Scientist: How does a binder grip a surface that mixes positive charges with exposed hydrophobic side chains? That is the problem at this site on an Enterococcus protein containing a phage integrase N-terminal SAM-like domain.

The target sequence is: MYKIDIFTALKELELSEKSRGLTKGTIKRNQDFVGRFLKYINSNFDINYVDEIRPNHIKAFLVSIFDRGNKPSYVNIYRKSIKAYFTYIECEEYIEYFKNPMLRVPKMKEGEVLVFPWSDEDILDRLQLTRQKN

The starting minibinder, 74 residues long, is: SLNFNFSDNYEELKEVFEELLELAEEAAEETGDPEFQYEVEIFSGFYEDSDEDDYEDLLELAKWLEEMLEKAMQ

Colleague: The target presents Phe33, Tyr74 and Ile77 alongside the basic Arg29, Arg36, Lys71, Lys80 and Lys107. The binder meets them with its second and third helices and the connecting loop. All structures and changes in binding here are predicted, not measured. Each variant is compared with its parent, the best design so far.

Scientist: How does Gly45Asp/Phe46Met change the binder's predicted affinity?

Colleague: It probably lowers it sharply, leaving no reliable pose. Gly45 had a backbone hydrogen bond to target Arg29, and Phe46 rested against target Ile77 and Lys80. Crowding at 45 or losing the ring could be responsible.

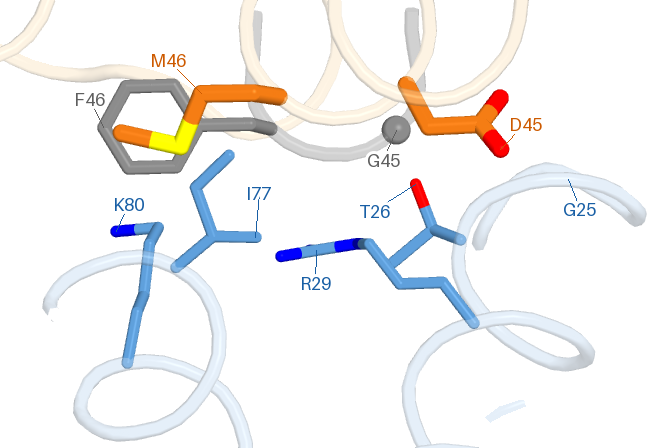
Gly45Asp/Phe46Met near target Arg29, Ile77 and Lys80, with old side chains gray, new ones orange and target residues blue. Dashes in these pictures mark polar contacts in a single prediction; only those that persist from model to model count as bonds in the text.

Scientist: Does Phe43Tyr/Glu48Asp make a better binder?

Colleague: Yes, by prediction, and it becomes the parent. Tyr43 packs against target Tyr74, as Phe43 did. The shorter Asp48 keeps the packing and hydrogen bond with target Thr23 but drops the bond to Thr26. These contacts don't explain the gain.

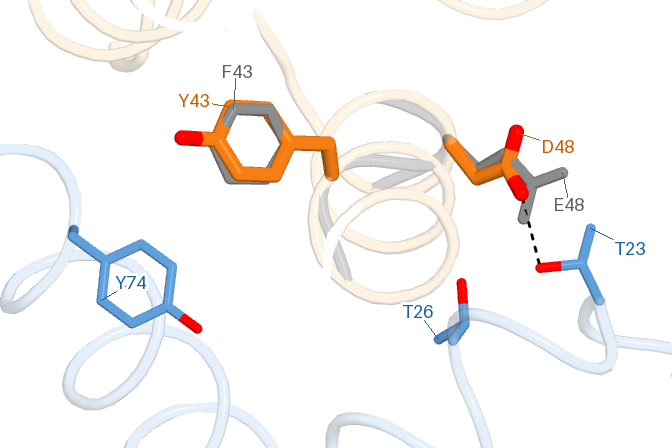
Phe43Tyr/Glu48Asp near target Thr23, Thr26 and Tyr74, with the old binder laid onto the new pose.

Scientist: Rate Phe46Lys/Leu61His: helps, hurts, or neutral?

Colleague: It is predicted to hurt badly, with no dependable pose. Both original side chains covered target Ile77. Polar replacements plausibly suit that patch poorly, and Lys46 would bring positive charge toward target Lys80.

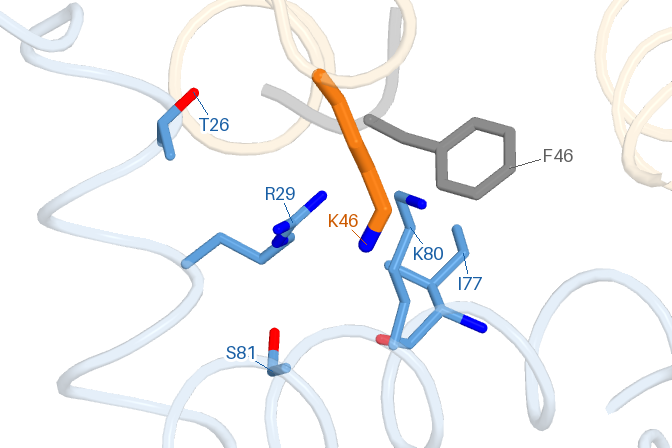
Phe46Lys overlaid on the earlier pose, near target Ile77 and Lys80.

Scientist: Assume Ala28Val/Gly45Ser is introduced. Is binding predicted to drop?

Colleague: No, it's predicted to rise substantially, making this the parent. Ser45 keeps the backbone bond to target Arg29, adds a side-chain bond to it and a backbone bond to Thr26, and packs against Gly25 and Arg29. Binder Glu39 loses its bond to target Tyr74. Position 28, in the first helix, has no lasting target contact either way, so serine is the likelier cause, though it isn't tested alone.

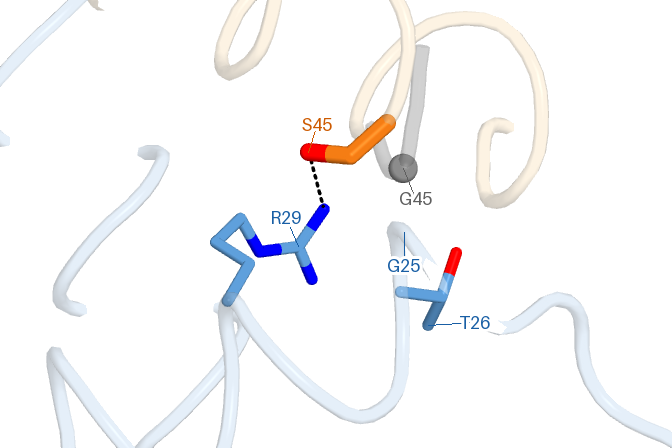
Gly45Ser beside target Gly25, Thr26 and Arg29.

Scientist: What does Asp48Tyr/Asp49Arg do to affinity?

Colleague: It probably lowers it greatly, and the pose becomes uncertain. Asp48 sat against target Thr23, while Asp49 formed a salt bridge with target Arg29 and touched Thr26 and Lys80. Arginine there may be repelled, and tyrosine adds bulk next door.

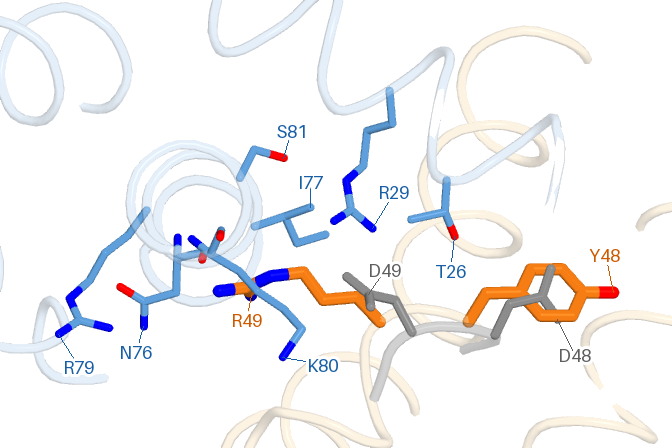
Asp48Tyr/Asp49Arg overlaid on the earlier pose, near target Thr26, Arg29 and Lys80.

Scientist: Is the binder any better with Glu39His?

Colleague: No, it's predicted to be about the same, so the parent stays. Glu39 has no persistent contact in this parent. His39 leans on target Tyr74, but that extra touch apparently adds little.

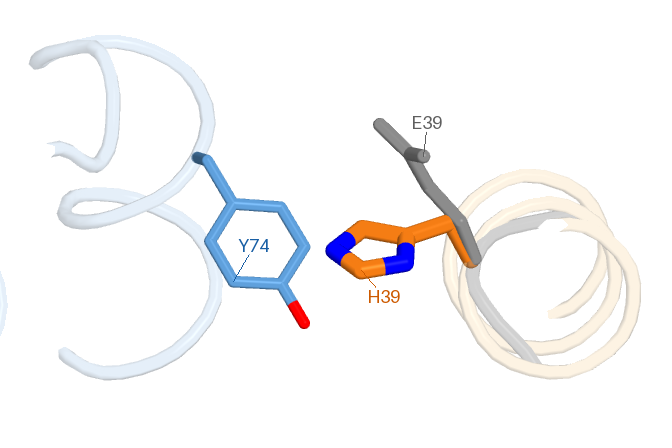
Glu39His beside target Tyr74.

Scientist: Does Asp48Gln/Asp57Ser/Glu60Gln help, hurt, or do neither?

Colleague: It hurts predicted binding, and the pose shifts. Gln48 hydrogen-bonds to target Thr23, and Gln60 removes a like charge near target Glu110. Ser57 bonds to Glu110 but gives up aspartate's salt bridge with target Lys107 and hydrogen bond to Asn76. Those losses may outweigh the gains.

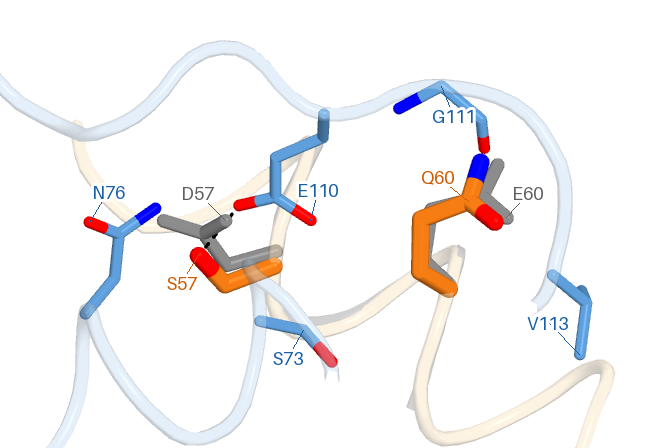
Asp57Ser/Glu60Gln near target Ser73, Asn76 and Glu110, with the old binder laid onto the new pose.

Scientist: With Tyr43Glu/Phe46Tyr/Asp48Leu, is binding predicted to drop?

Colleague: Yes, steeply, and no pose is trustworthy. The variant removes the ring against target Tyr74, adds a hydroxyl to the ring against Ile77, and puts a hydrophobe by the polar Thr23. Any of these could be costly.

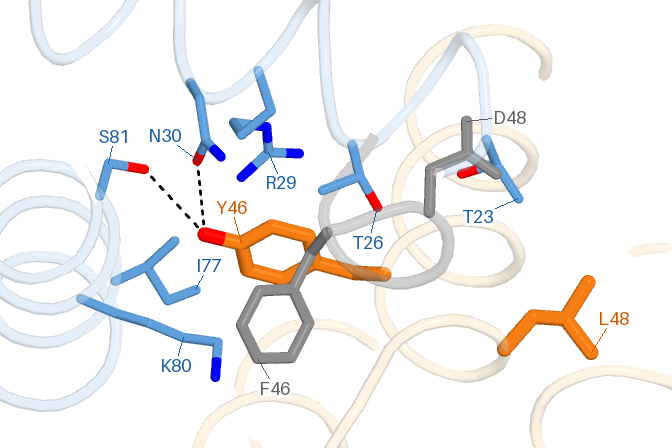
Phe46Tyr/Asp48Leu near target Thr23, Ile77 and Lys80.

Scientist: How does Ile42Thr affect affinity?

Colleague: It probably lowers it. Ile42 nestles among target Arg29, Phe33, Tyr74 and Ile77. Threonine still reaches the last three but loses Arg29. This lone mutation suggests that a smaller, more polar side chain fills the hydrophobic patch less well.

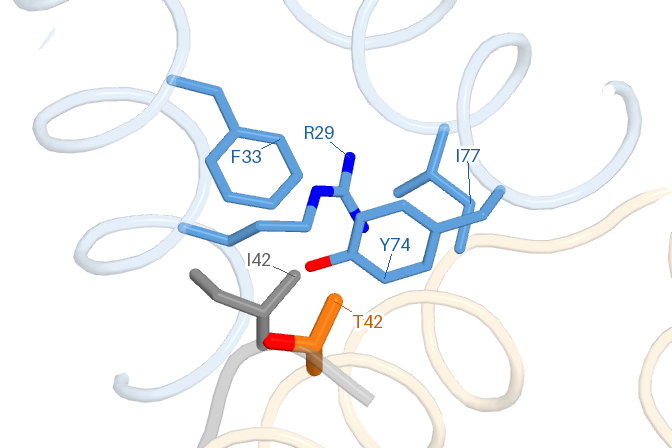
Ile42Thr among target Arg29, Phe33, Tyr74 and Ile77.

Scientist: Does Tyr38Leu/Asp49Tyr/Asp57Lys improve the binder?

Colleague: No, it's predicted to be far worse, with no clear pose. Leucine cannot make Tyr38's hydrogen bond to target Arg36. The acids that paired with target Arg29 and Lys107 also go, so poorer charge matching is a plausible cause.

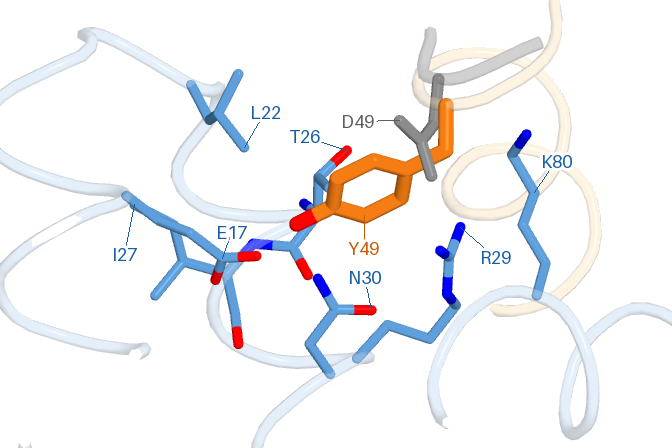
Asp49Tyr overlaid on the earlier pose, near target Thr26, Arg29 and Lys80.

Scientist: How would you rate Tyr38Phe/Phe46Gln/Glu60Lys?

Colleague: It hurts greatly in the prediction, and the binder finds no convincing pose. Phe38 lacks the hydroxyl that bonded to target Arg36, and Gln46 replaces the ring against Ile77 with an amide. Lys60 might suit target Glu110, but any benefit is hidden in this combination.

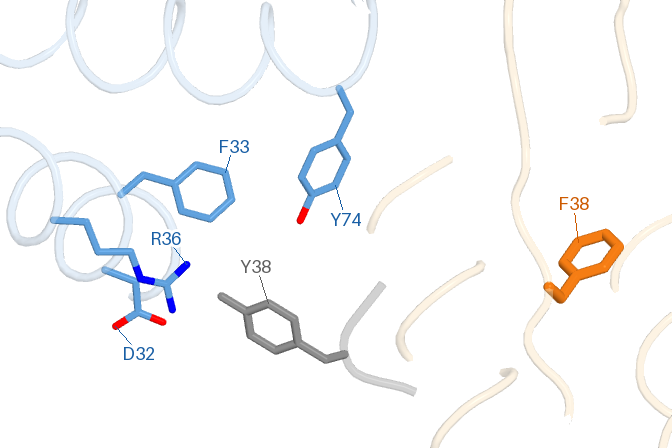
Tyr38Phe overlaid on the earlier pose, near target Asp32, Phe33 and Arg36.

Scientist: Suppose Asp57Glu/Leu61Met goes in. Is binding expected to fall?

Colleague: Yes, it's predicted to drop. Glu57 keeps the bonds to target Asn76 and Lys107, while Met61 keeps Ile77 but loses Ser73. Nearby packing rearranges, with binder Tyr43 gaining target Ile77 and binder Ile42 losing target Tyr74. The longer side chains may fit less neatly despite their similar chemistry.

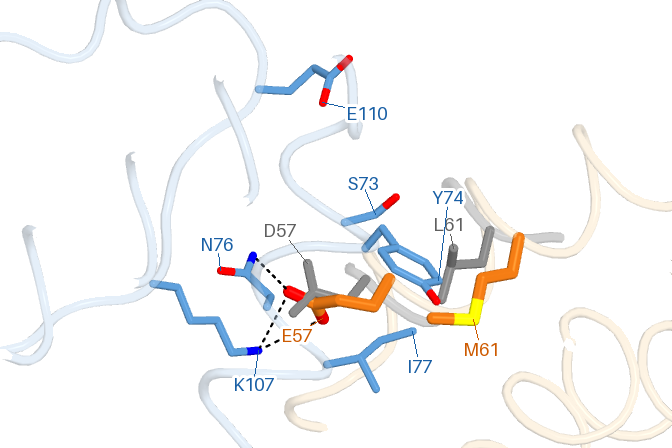
Asp57Glu/Leu61Met near target Ser73, Asn76, Ile77 and Lys107.

Scientist: How does Tyr38Arg/Ile42Tyr/Phe46Trp change affinity?

Colleague: It probably lowers it drastically, leaving the pose unresolved. Arg38 replaces a hydrogen-bond partner of target Arg36 with a like charge. Larger rings at 42 and 46 may also overfill the space around target Ile77.

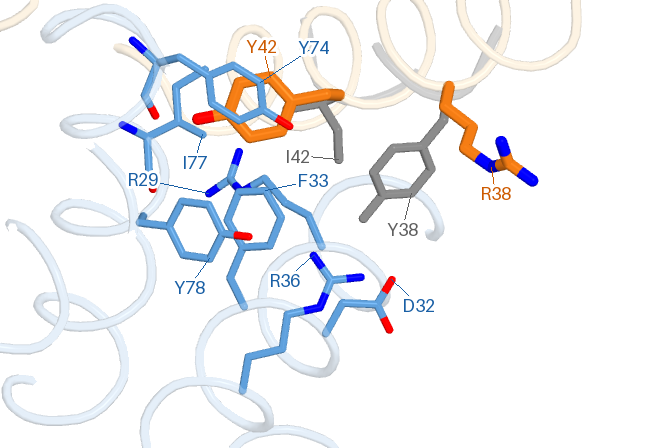
Tyr38Arg/Ile42Tyr overlaid on the earlier pose, near target Phe33, Arg36, Tyr74 and Ile77.

Scientist: Does Asp49Ser make it a better binder?

Colleague: No, a worse one by prediction. Serine hydrogen-bonds to target Arg29, but the salt bridge is gone, as is the packing on Thr26 and Lys80. A neutral hydroxyl seems a poor substitute for a carboxylate between basic residues.

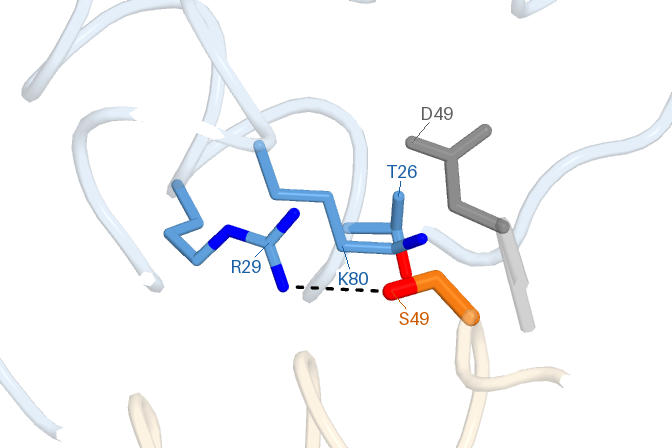
Asp49Ser near target Thr26, Arg29 and Lys80.

Scientist: Rate Glu60Asn: helpful, harmful, or neutral?

Colleague: It is predicted to help, and becomes the parent. Glu60 lay against target Glu110, whereas Asn60 is uncharged and hydrogen-bonds to target Ser73. Binder Asp57 also bonds to Ser73, and binder Glu39 and Leu61 engage target Tyr74, although Ser45 loses its bond to target Thr26. Relieved repulsion and the new contacts probably both contribute.

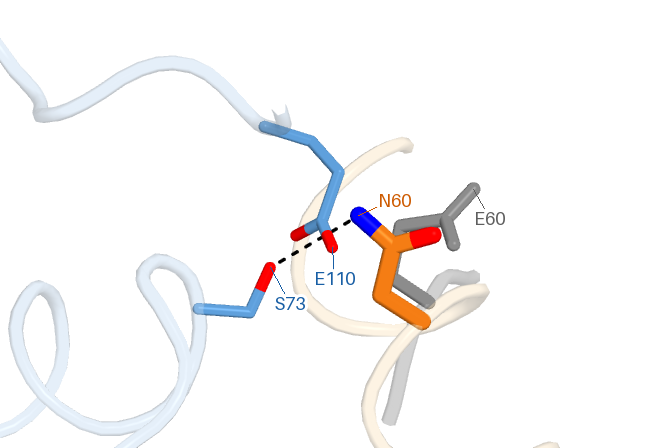
Glu60Asn near target Ser73 and Glu110.

Scientist: Assume Asp53Glu/Glu56Asp/Trp64Asp is introduced. Is binding predicted to drop?

Colleague: No, it's predicted to rise, and this is the new parent. Loop residue 53 keeps its backbone bond to target Lys107, and 56 still only grazes target Ser73. Where Trp64 packed against target Lys71, Asp64 forms a salt bridge. That is the likeliest explanation, though it isn't isolated.

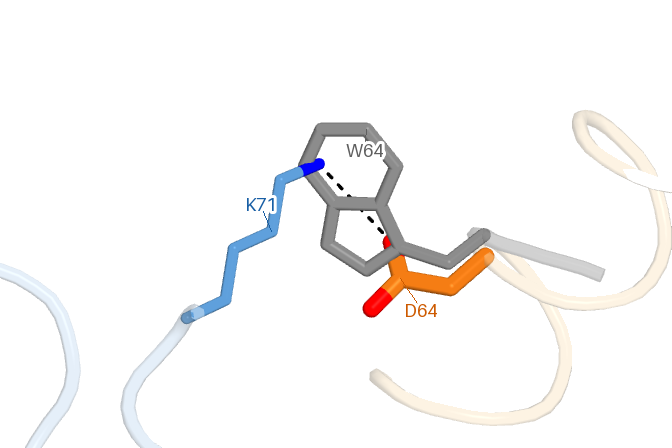
Trp64Asp beside target Lys71.

Scientist: What happens to affinity with Asp48Tyr/Asp51Glu?

Colleague: It probably falls a long way. Tyr48 loses aspartate's contact with target Thr23, and Glu51, in the loop, merely brushes Lys80. The pose shifts, making some new contacts but separating binder Asp49 from target Lys80 and breaking binder Glu53's bond to target Lys107. The bulky ring may be what unseats it.

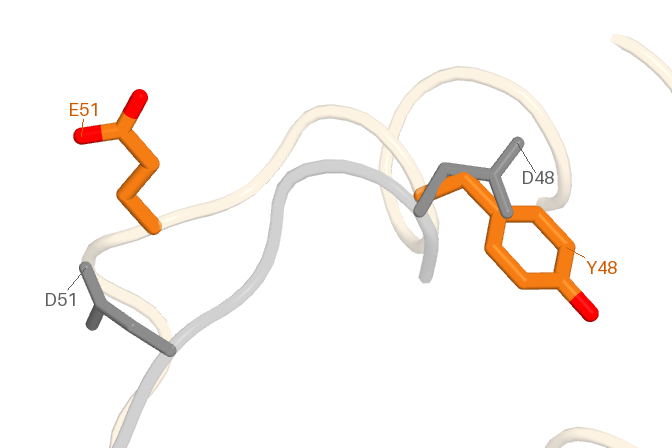
Asp48Tyr/Asp51Glu, with the old binder laid onto the new pose and no target residue close enough to draw.

Scientist: Is Asp49Ser/Glu53Ala/Asp57Ala an improvement?

Colleague: No, the predicted binder is much worse, with no reliable pose. Asp49Ser is already unfavorable alone, and Ala57 cannot make aspartate's bonds to target Ser73, Asn76 or Lys107. Glu53 bonded through its backbone, so alanine there may matter less.

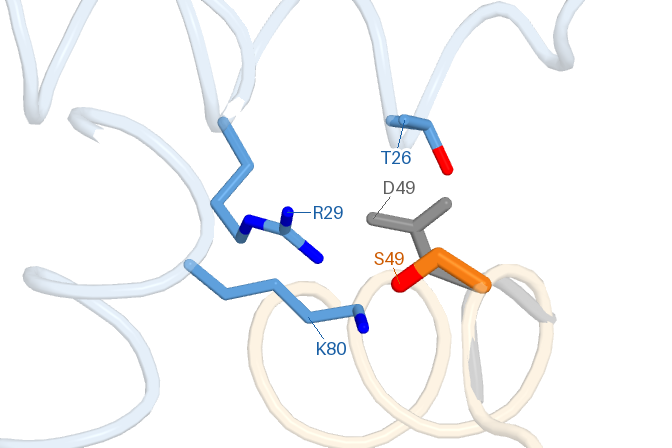
Asp49Ser overlaid on the earlier pose, near target Thr26, Arg29 and Lys80.

Scientist: Does Ser45Pro/Phe46Tyr help, hurt, or leave things level?

Colleague: It is predicted to hurt severely, and the pose is uncertain. Proline lacks the hydroxyl that bonded to target Arg29 and tends to disrupt helices. Tyr46 also adds polarity near target Ile77, so the blame can't be divided.

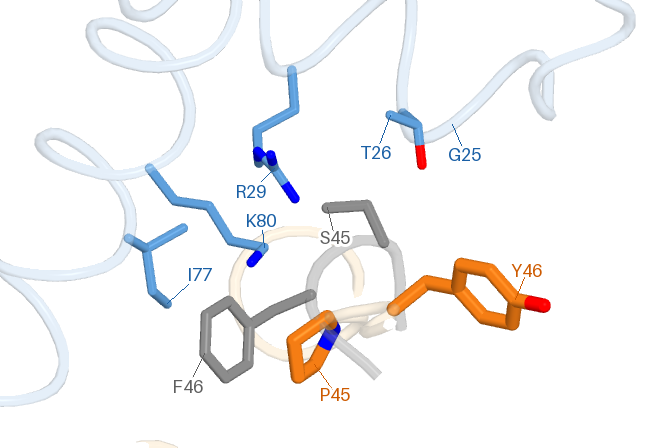
Ser45Pro/Phe46Tyr overlaid on the earlier pose, near target Gly25, Arg29, Ile77 and Lys80.

Scientist: Which design comes out best overall?

Colleague: The one carrying Ala28Val/Phe43Tyr/Gly45Ser/Glu48Asp/Asp53Glu/Glu56Asp/Glu60Asn/Trp64Asp. It is predicted to bind far better than the start, with a confidently modelled interface.

Its sequence is: SLNFNFSDNYEELKEVFEELLELAEEAVEETGDPEFQYEVEIYSSFYDDSDEEDYDDLLNLAKDLEEMLEKAMQ

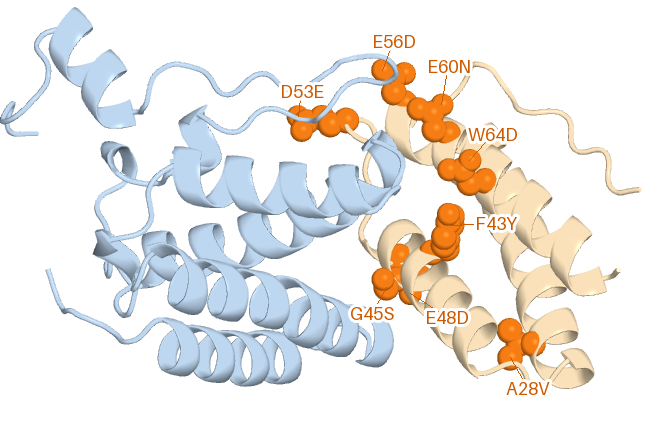
The final complex, with the target pale blue, the binder pale orange and side chains that differ from the start as orange spheres.

Scientist: So what does this target want from a binder?

Colleague: The predictions favor a snug hydrophobic center. Binder Ile42, Phe46 and Leu61 cover target Ile77, with Ile42 also reaching target Phe33 and binder Tyr43 resting on target Tyr74. Every variant replacing Phe46 fares much worse, though each carries other mutations too.

Around that center, they favor acids facing the target's bases: Asp49 with Arg29, Asp54 with Lys80 and Lys107, Asp57 with Lys107, and Asp64 with Lys71. Asp54 is never varied, so its value rests on contacts alone. Near target Glu110, a neutral Asn60 does better than glutamate. The best design also has a small Ser45 bonding to target Arg29, a compact Asp48 by target Thr23, and Tyr38 bonding to target Asp32 and Arg36.

The predictions argue against polar or oversized side chains in the center, bulk at binder position 48, proline at 45, and removing or reversing the charges at 49 and 57.